# Tuning a nanobody against a MoaD/ThiS family protein

An arginine sits on a loop of the target, within reach of acidic side chains from a nanobody's CDR1 and CDR3. The target is a MoaD/ThiS family protein from Eubacteriales, and the nanobody has 118 residues. Nothing here was measured at the bench: the structures and all changes in binding are a model's predictions.

Target sequence: MALIRFLAPFNKITKVDSLQLDVKSIREMAGELVNIFGKEMDVILNKEGELSPGIVILVNRRNAHTLKGADTVLQEDSEVIIVPYIYGG

Starting nanobody: QVKLEESGGGLVQAGGSLRLSCAASGSTDGIDLVGWFRQAPGKEREFVADIGPGYGETYYADSVKGRFTIYRDNYKNTVYLQMNSLKPEDTAVYYCNALDVDEDAQYWGQGTQVTVSS

Co-folded model of the target and the binder:
């Protein structure tokens, strides 16, 4: 299963810092997160089904935008880190 | 902790070029991603480009792809944004961001103004 880590402030929406999911891609992961945590997770994908530029997704510390975006393949031991860019004060 | 200082902004005519610098100091070894964002008056801050550690993989917003280049100088702990073929629509305050996953921390600079006149 892939390990999904939620950095601030996503961990306030999920109320957990991490979750293991049996998902094969970032797109599948995004769908499952909406199913589990609700519509606040809709920010991960845009209306075209691509990764939103305002969300950082790191797959094994590599930016998913530089891999295959939402179609990036997840393996059993993949680490996925999800963090929105947070505007400074 | 990490401090970021942007520089290199200014006034330039359309079609011109500028190079922005984001100099990082402090505990920079843990930085996973450095990026540039911009905010025009009355608009939300938007993503421009980022660069990863290690291999230096880059990602660009569609609006700047082909015109802007992000790169780093490891000797200076500095990330650059080369901006070519500038348009009035590129006018904004440009901000540097650094992400440290292990510290669950994001750092922002104070920004540098870019003004592109017609």
């Amino acid at each position: 299963m892939a390990l999904i880590r939620f950095l601030a402030p996503f961990n306030k929406i999920t109320k957990v810092d991490s979750l293991q999911l049996d998902v094969k891609s970032i797109r599948e992961m995004a769908g499952e997160l909406v199913n589990i945590f609700g519509k606040e997770m809709d920010v991960i994908l845009n209306k075209e089904g691509e990764l939103s530029p305002g969300i950082v997704i790191l797959v094994n510390r590599r930016n998913a935008h530089t891999l295959k975006g939402a179609d990036t393949v997840l393996q059993e031991d993949s680490e996925v880190i999800i963090v929105p860019y947070i505007y400074g004060g | 902790q990490v401090k970021l200082e942007e520089s290199g902004g200014g006034l330039v005519q359309a079609g011109g070029s500028l190079r922005l610098s984001c100099a990082a100091s402090g505990s920079t070894d843990g930085i996973d991603l450095v990026g540039w964002f911009r905010q025009a008056p009355g608009k939300e801050r938007e993503f421009v480009a980022d660069i990863g550690p290690g291999y230096g993989e880059t990602y660009y917003a569609d609006s700047v792809k082909g015109r802007f280049t992000i790169y780093r100088d490891n000797y200076k702990n500095t990330v650059y944004l080369q901006m070519n073929s500038l348009k009035p629509e590129d006018t904004a305050v440009y901000y540097c961001n650094a992400l440290d996953v292990d510290e669950d921390a994001q750092y922002w600079g104070q920004g540098t103004q870019v003004t592109v006149s017609s």

Numbering runs sequentially along each chain, not by an antibody scheme. That arginine is target R61, and it forms salt bridges with binder D32 and D102. Beside it, the binder's CDR2 meets target R62, N63, H65 and T66. CDR3 covers target L7, I81 and V83, while framework residues lie against target Y85 and Y87.

Each trial makes a pair of mutations in the incumbent, the best design so far, and is compared with it.

## 1. Positions 101 and 104

What comes of V to L at position 101 and D to E at position 104, both in CDR3?

Result: The variant scores below the incumbent. Binder L101 trades target L7 for L58, keeping R61 and I81. Binder E104 gains a salt bridge with target R5 but gives up the hydrogen bond D104 makes to the backbone of target A8. Binder L33 and F47 also lose their packing, so the longer side chains may shift the whole fit.

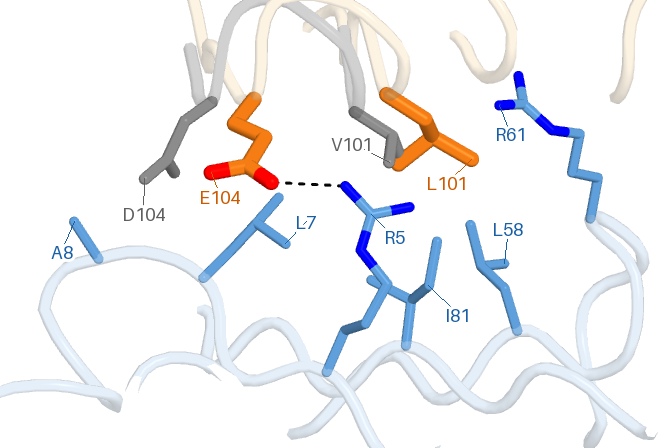
V to L at position 101 and D to E at position 104 near target R5, L7, A8, L58, R61 and I81, with old side chains gray, new ones orange and target residues blue. The close-ups each come from a single predicted structure, whose polar contacts are dashed; the text goes by what most predictions agree on, which may be fewer bonds.

## 2. Positions 33 and 104

How does L to A at position 33 fare with D to E at position 104?

Result: Predicted affinity decreases sharply. The model cannot place this variant with confidence. In the incumbent, L33 in CDR1 rests against target V56 and D104 bonds to the target A8 backbone; disturbing both may leave too little grip.

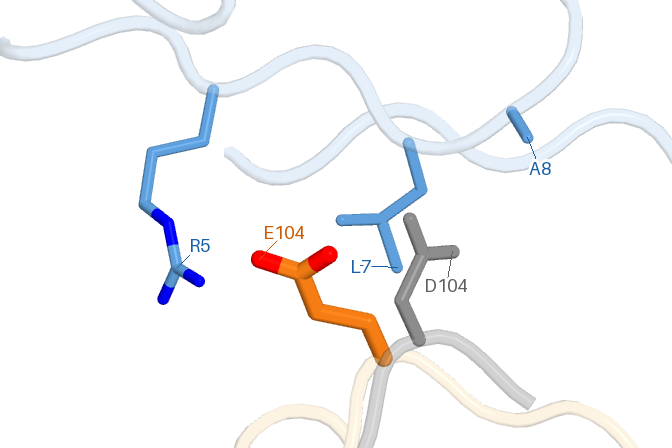
D to E at position 104, with target R5, L7 and A8.

## 3. Positions 33 and 101

And L to A at position 33 with V to L at position 101?

Result: This is a poorer predicted binder. Binder A33 makes no lasting contact, and binder F37 takes up target V56. Binder L101 again swaps target L7 for L58 and adds a backbone hydrogen bond to target R5. Binder D104, though unchanged, turns from target A8 to R5. As in trial 1, the new contacts do not seem to repay the lost ones.

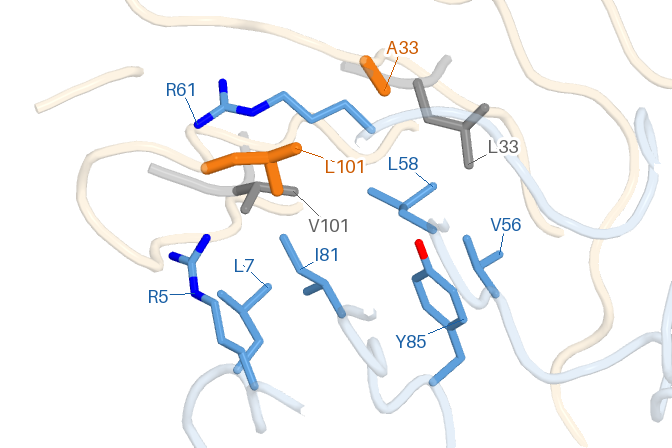
V to L at position 101 and L to A at position 33, with target R5, L7, V56, L58, R61, I81 and Y85.

## 4. Positions 57 and 104

What follows from E to R at position 57 and D to Y at position 104?

Result: By the model, the variant is far less likely to bind. No reliable complex emerges. Binder E57, in CDR2, normally pairs with target R62, which an arginine would probably repel. A bulky tyrosine may also be unable to copy D104's bond to the target A8 backbone.

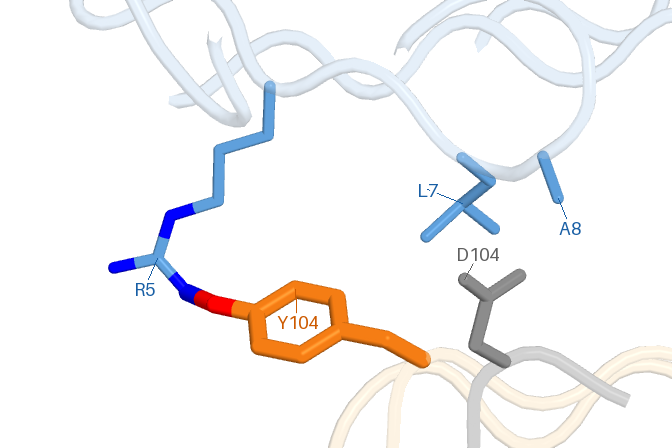
D to Y at position 104, with target R5, L7 and A8.

## 5. Positions 59 and 104

What about Y to F at position 59 and D to T at position 104?

Result: Predicted affinity decreases. Binder F59, in CDR2, still lies against target H65 but lacks the hydroxyl to hydrogen-bond with it. Binder T104 only grazes target R5 and L7, without the A8 bond, and binder V101 slips off target L7. Either mutation could be responsible.

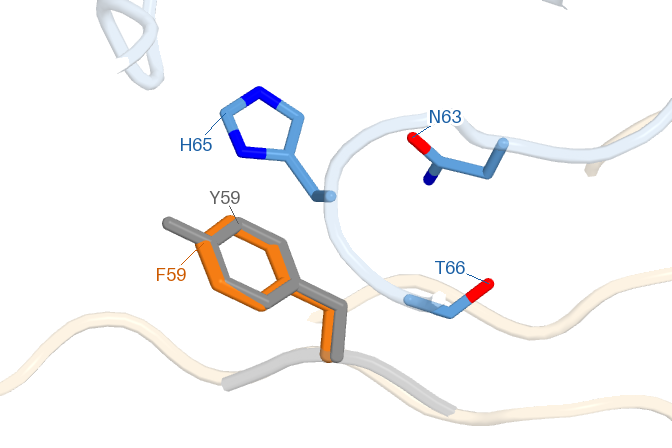
Y to F at position 59, with target N63, H65 and T66.

## 6. Positions 50 and 57

How does CDR2 take D to E at position 50 and E to T at position 57?

Result: The pair scores below the incumbent. Binder E50 keeps the hydrogen bond to target N63 and adds packing there. Binder T57 still touches target T66 but loses both the hydrogen bond to it and the salt bridge with target R62, a plausible cost. Binder F47 also leaves target P53.

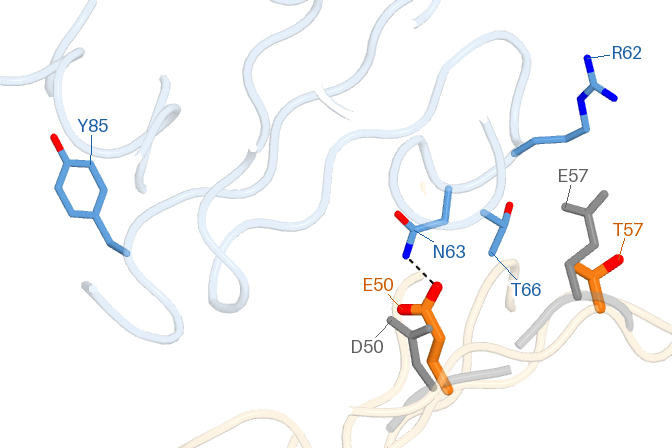
D to E at position 50 and E to T at position 57, with target R62, N63, T66 and Y85.

## 7. Positions 59 and 99

What happens with Y to H at position 59 and L to F at position 99?

Result: The variant is a much poorer predicted binder. Its docking is too uncertain to read. Histidine is smaller and more polar than the tyrosine that meets target H65, and phenylalanine may crowd the spot where CDR3's L99 sits on target V83.

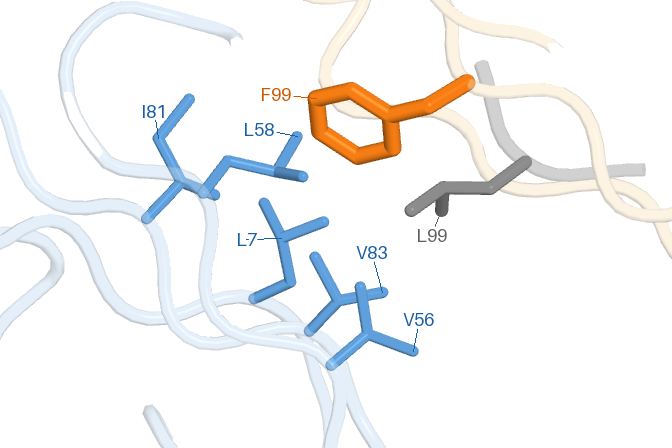
L to F at position 99, with target L7, V56, L58, I81 and V83.

## 8. Positions 50 and 58

Where do D to G at position 50 and T to Y at position 58 lead?

Result: The design scores far below the incumbent. The model settles on no trustworthy arrangement. Glycine removes the side chain that bonds to target N63 and may loosen CDR2, while tyrosine adds bulk where binder T58 merely brushes target T66.

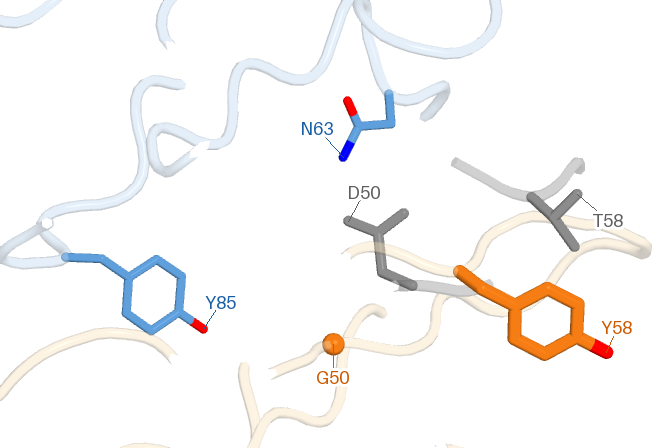
D to G at position 50 and T to Y at position 58, with target N63 and Y85.

## 9. Positions 33 and 57

What is the effect of L to I at position 33 and E to N at position 57?

Result: Binding is less likely, by the model. Binder I33 moves from target V56 to L58 and N63. Binder N57 keeps the hydrogen bond to target T66 but loses the packing there and, being neutral, the salt bridge with target R62. The lost charge may matter, though the change at 33 clouds that reading.

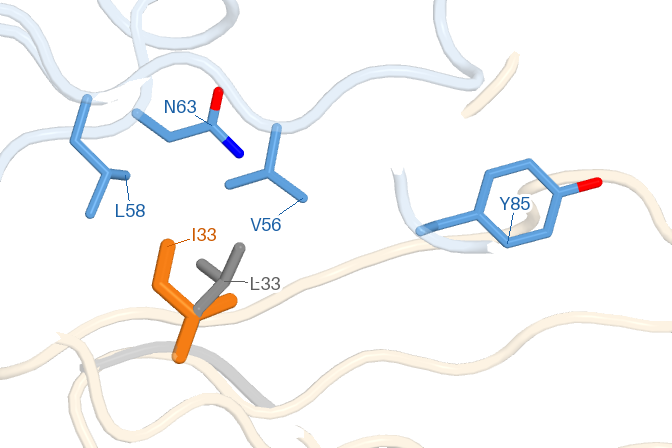
L to I at position 33, with target V56, L58, N63 and Y85.

## 10. Positions 57 and 103

How about E to D at position 57 and E to L at position 103?

Result: Predicted affinity is about the same, and the incumbent stays. Binder D57 holds the hydrogen bond to target T66 but drops the R62 salt bridge, so that bridge appears dispensable here. Binder position 103 has no steady contact before or after. New packing, of binder F47 on target Y85 and binder D104 on target A8, may compensate.

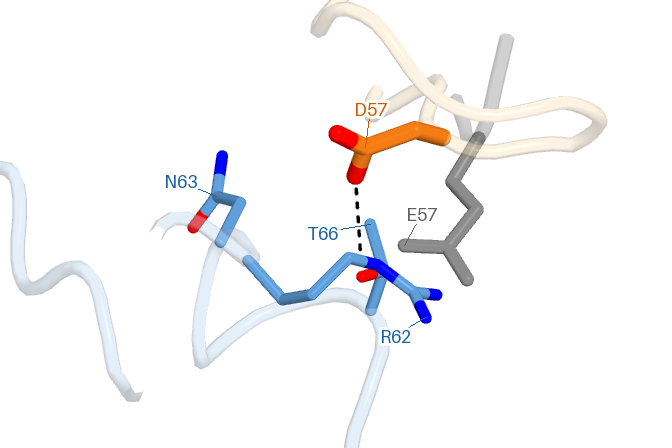
E to D at position 57, with target R62, N63 and T66.

## 11. Positions 52 and 59

What do G to N at position 52 and Y to F at position 59 do in CDR2?

Result: The variant scores above the incumbent, and both mutations are carried forward. Where glycine made no steady contact, binder N52 hydrogen-bonds to the backbone of target R61. Binder F59 gives up its bond to target H65 but packs against both H65 and target P53. Binder Y55 also settles onto target R62, and binder F47 onto target Y85. The same F59 lost ground in trial 5, so its partner mutation seems to matter.

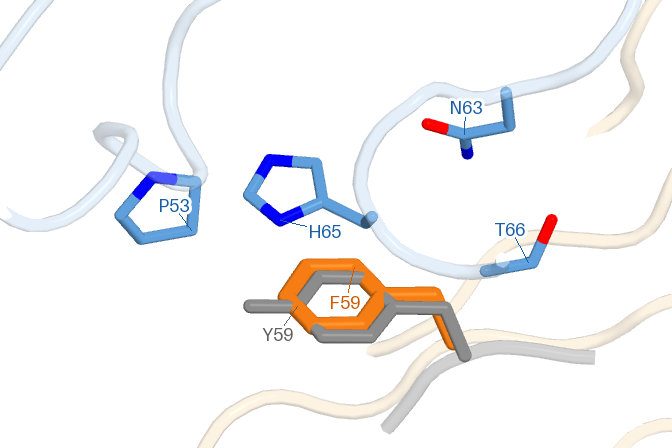
Y to F at position 59, with target P53, N63, H65 and T66.

## 12. Positions 32 and 59

What if D to N at position 32 accompanies F to Y at position 59?

Result: The design scores level with the incumbent, which is kept. Binder N32 loses the salt bridge and only skims target L58 and R61. Binder Y59 regains the hydrogen bond to target H65 but leaves target P53. The effects may cancel, or each may be small.

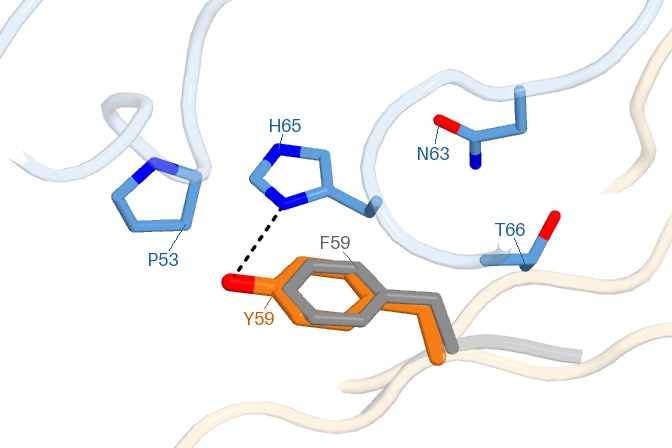
F to Y at position 59, with target P53, N63, H65 and T66.

## 13. Positions 57 and 102

What comes of E to D at position 57 and D to L at position 102?

Result: Predicted affinity decreases. This time binder D57 keeps the salt bridge with target R62, though not the packing against it. Binder L102 loses the bridge to target R61 and finds no replacement, and binder V101 leaves R61 too. Since D57 was tolerated in trial 10, suspicion falls on leaving R61 less well covered.

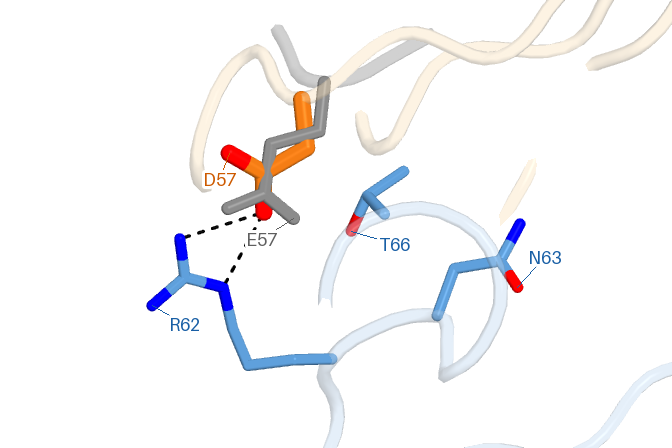
E to D at position 57, with target R62, N63 and T66.

## 14. Positions 33 and 59

How do L to G at position 33 and F to M at position 59 fare?

Result: The model finds binding much less likely. It offers no dependable structure. Glycine removes the side chain that meets target V56, and flexible methionine replaces the flat ring against target P53 and H65, so both hydrophobic patches may suffer.

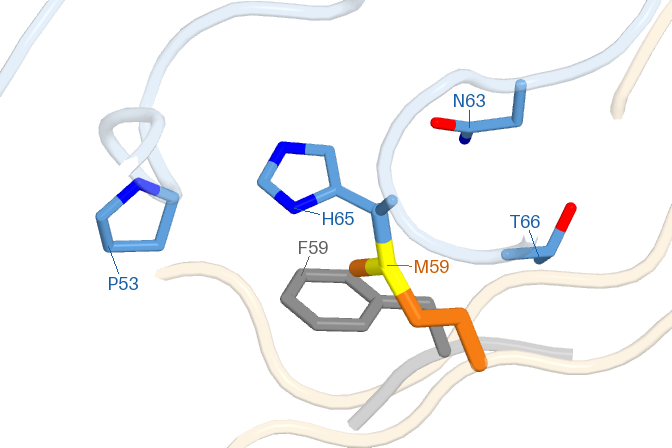
F to M at position 59, with target P53, N63, H65 and T66.

## 15. Positions 54 and 97

What follows from G to E at position 54 and N to I at position 97?

Result: This is a better predicted binder, and it becomes the incumbent. Binder position 54, in CDR2, has no steady contact either way. Binder I97, in CDR3, lies against target Y85 as asparagine did, but its nonpolar side chain may suit the ring better. Binder L99 gains target V56, and binder D32 and V101 gain target L58, although binder N52 loses its backbone bond. Neither mutation is tested alone.

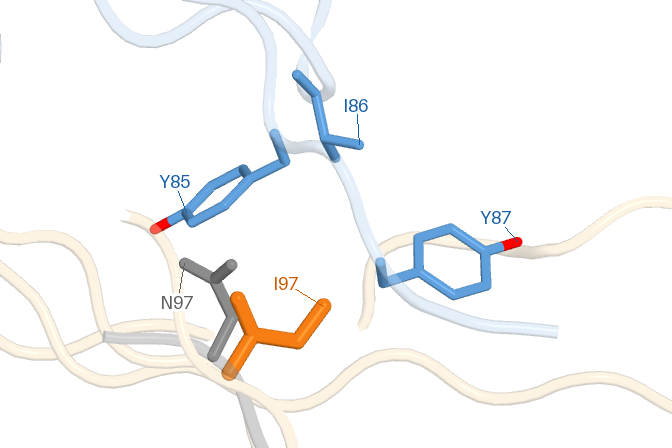
N to I at position 97, with target Y85, I86 and Y87.

## 16. Positions 33 and 53

What happens with L to M at position 33 and P to V at position 53?

Result: Predicted affinity increases, and both mutations join the incumbent. Binder M33 packs against target N63 in place of V56. Binder V53 makes no steady contact, like the proline before it, but may let CDR2 relax: binder N52 recovers its bond to the target R61 backbone, and binder Y55 now covers R61. The new packing on target L58 disappears, as does binder D50's bond to target N63, so contacts only partly explain the gain.

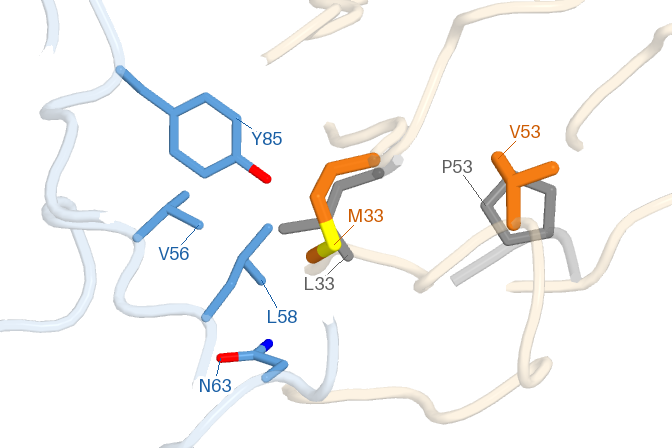
L to M at position 33 and P to V at position 53, with target V56, L58, N63 and Y85.

## 17. Positions 99 and 102

How does CDR3 take L to E at position 99 and D to Q at position 102?

Result: The variant scores far below the incumbent. Binder E99 keeps target V83 but loses V56, and a charge on this nonpolar patch is probably costly. Binder Q102 lets go of target R61, which binder E54 picks up. Farther off, binder R45 leaves target Y87, and target I86 trades binder Q106 for F37.

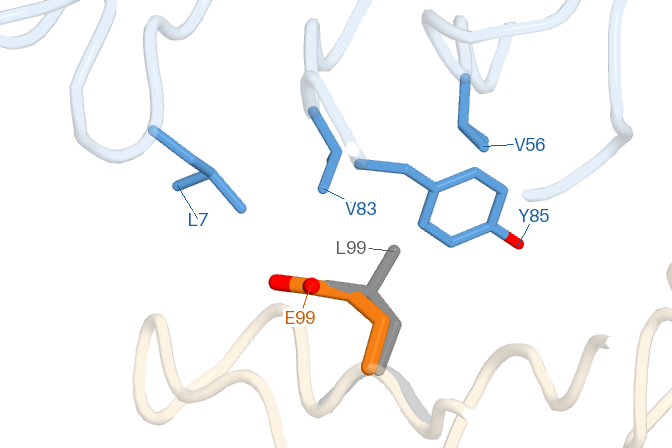
L to E at position 99, with target L7, V56, V83 and Y85.

## 18. Positions 28 and 55

What about T to V at position 28 and Y to F at position 55?

Result: The variant is an about equally good predicted binder, so the incumbent stands. Binder position 28, in CDR1, has no steady contact in either form. Binder F55 lies across target R61 and R62 just as tyrosine does, suggesting that the hydroxyl adds little.

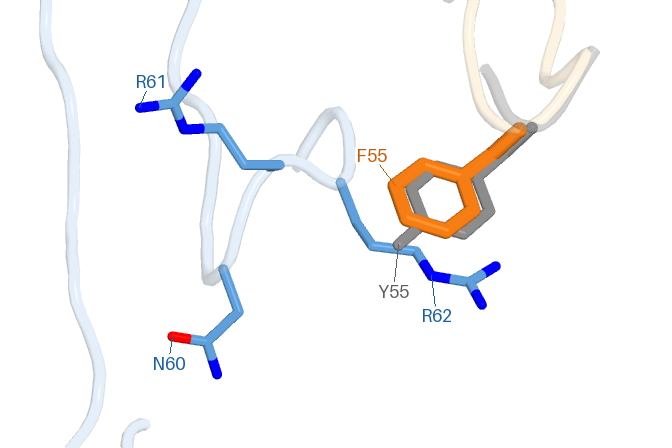
Y to F at position 55, with target N60, R61 and R62.

## 19. Positions 58 and 102

Where do T to V at position 58 and D to G at position 102 lead?

Result: Predicted affinity hardly moves, and neither mutation is kept. Binder V58 grazes target T66 as threonine did. Binder G102 loses the salt bridge with target R61, but binder E54 forms one instead. That backup is absent in trial 13, which may explain the difference, and its presence in trial 17 points toward E99 as the trouble there.

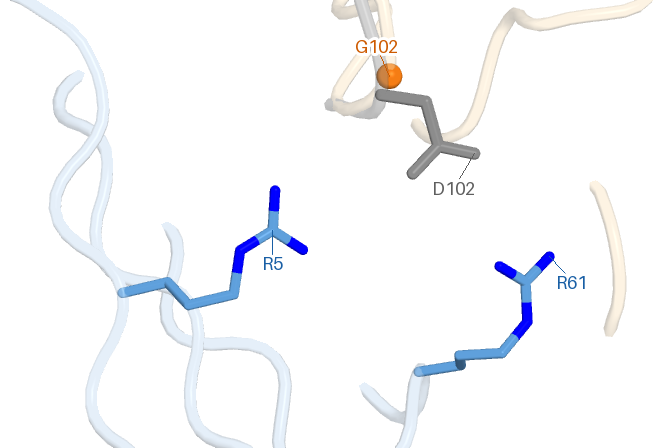
D to G at position 102, with target R5 and R61.

## The best design

The best design comes from trial 16 and is a far better predicted binder than the start, with a confidently modelled interface. It carries L to M at position 33, G to N at position 52, P to V at position 53, G to E at position 54, Y to F at position 59 and N to I at position 97.

Final nanobody: QVKLEESGGGLVQAGGSLRLSCAASGSTDGIDMVGWFRQAPGKEREFVADINVEYGETFYADSVKGRFTIYRDNYKNTVYLQMNSLKPEDTAVYYCIALDVDEDAQYWGQGTQVTVSS

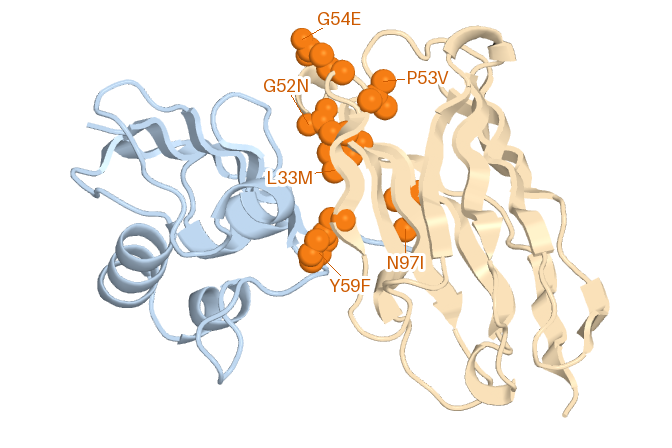
The whole final complex, with the target pale blue, the binder pale orange and the side chains that differ from the start as orange spheres.

## What this target wants

The predictions favor a binder that surrounds target R61 and R62. That means acids at binder positions 32, 57 and 102, an asparagine at 52 for the R61 backbone, and an aromatic ring at 55. Individual salt bridges can be spared, particularly when another acid steps in.

They also favor well-fitted nonpolar side chains: binder L99 on target V56 and V83, V101 on target L7 and I81, I97 on target Y85, M33 on target N63, and F or Y at 59 against target H65. Binder F37, R45, F47, D50, Y95, Q106 and W108 hold the target's tail from P84 to G88. At 104, aspartate bonds to the target A8 backbone, and every variant that replaces it scores lower.

Since mutations always come in pairs, the warnings are inferences. The predictions argue against alanine or glycine at binder position 33, glycine at 50, a positive charge at 57, histidine or methionine at 59, a charge or bulky ring at 99, and leucine at 101.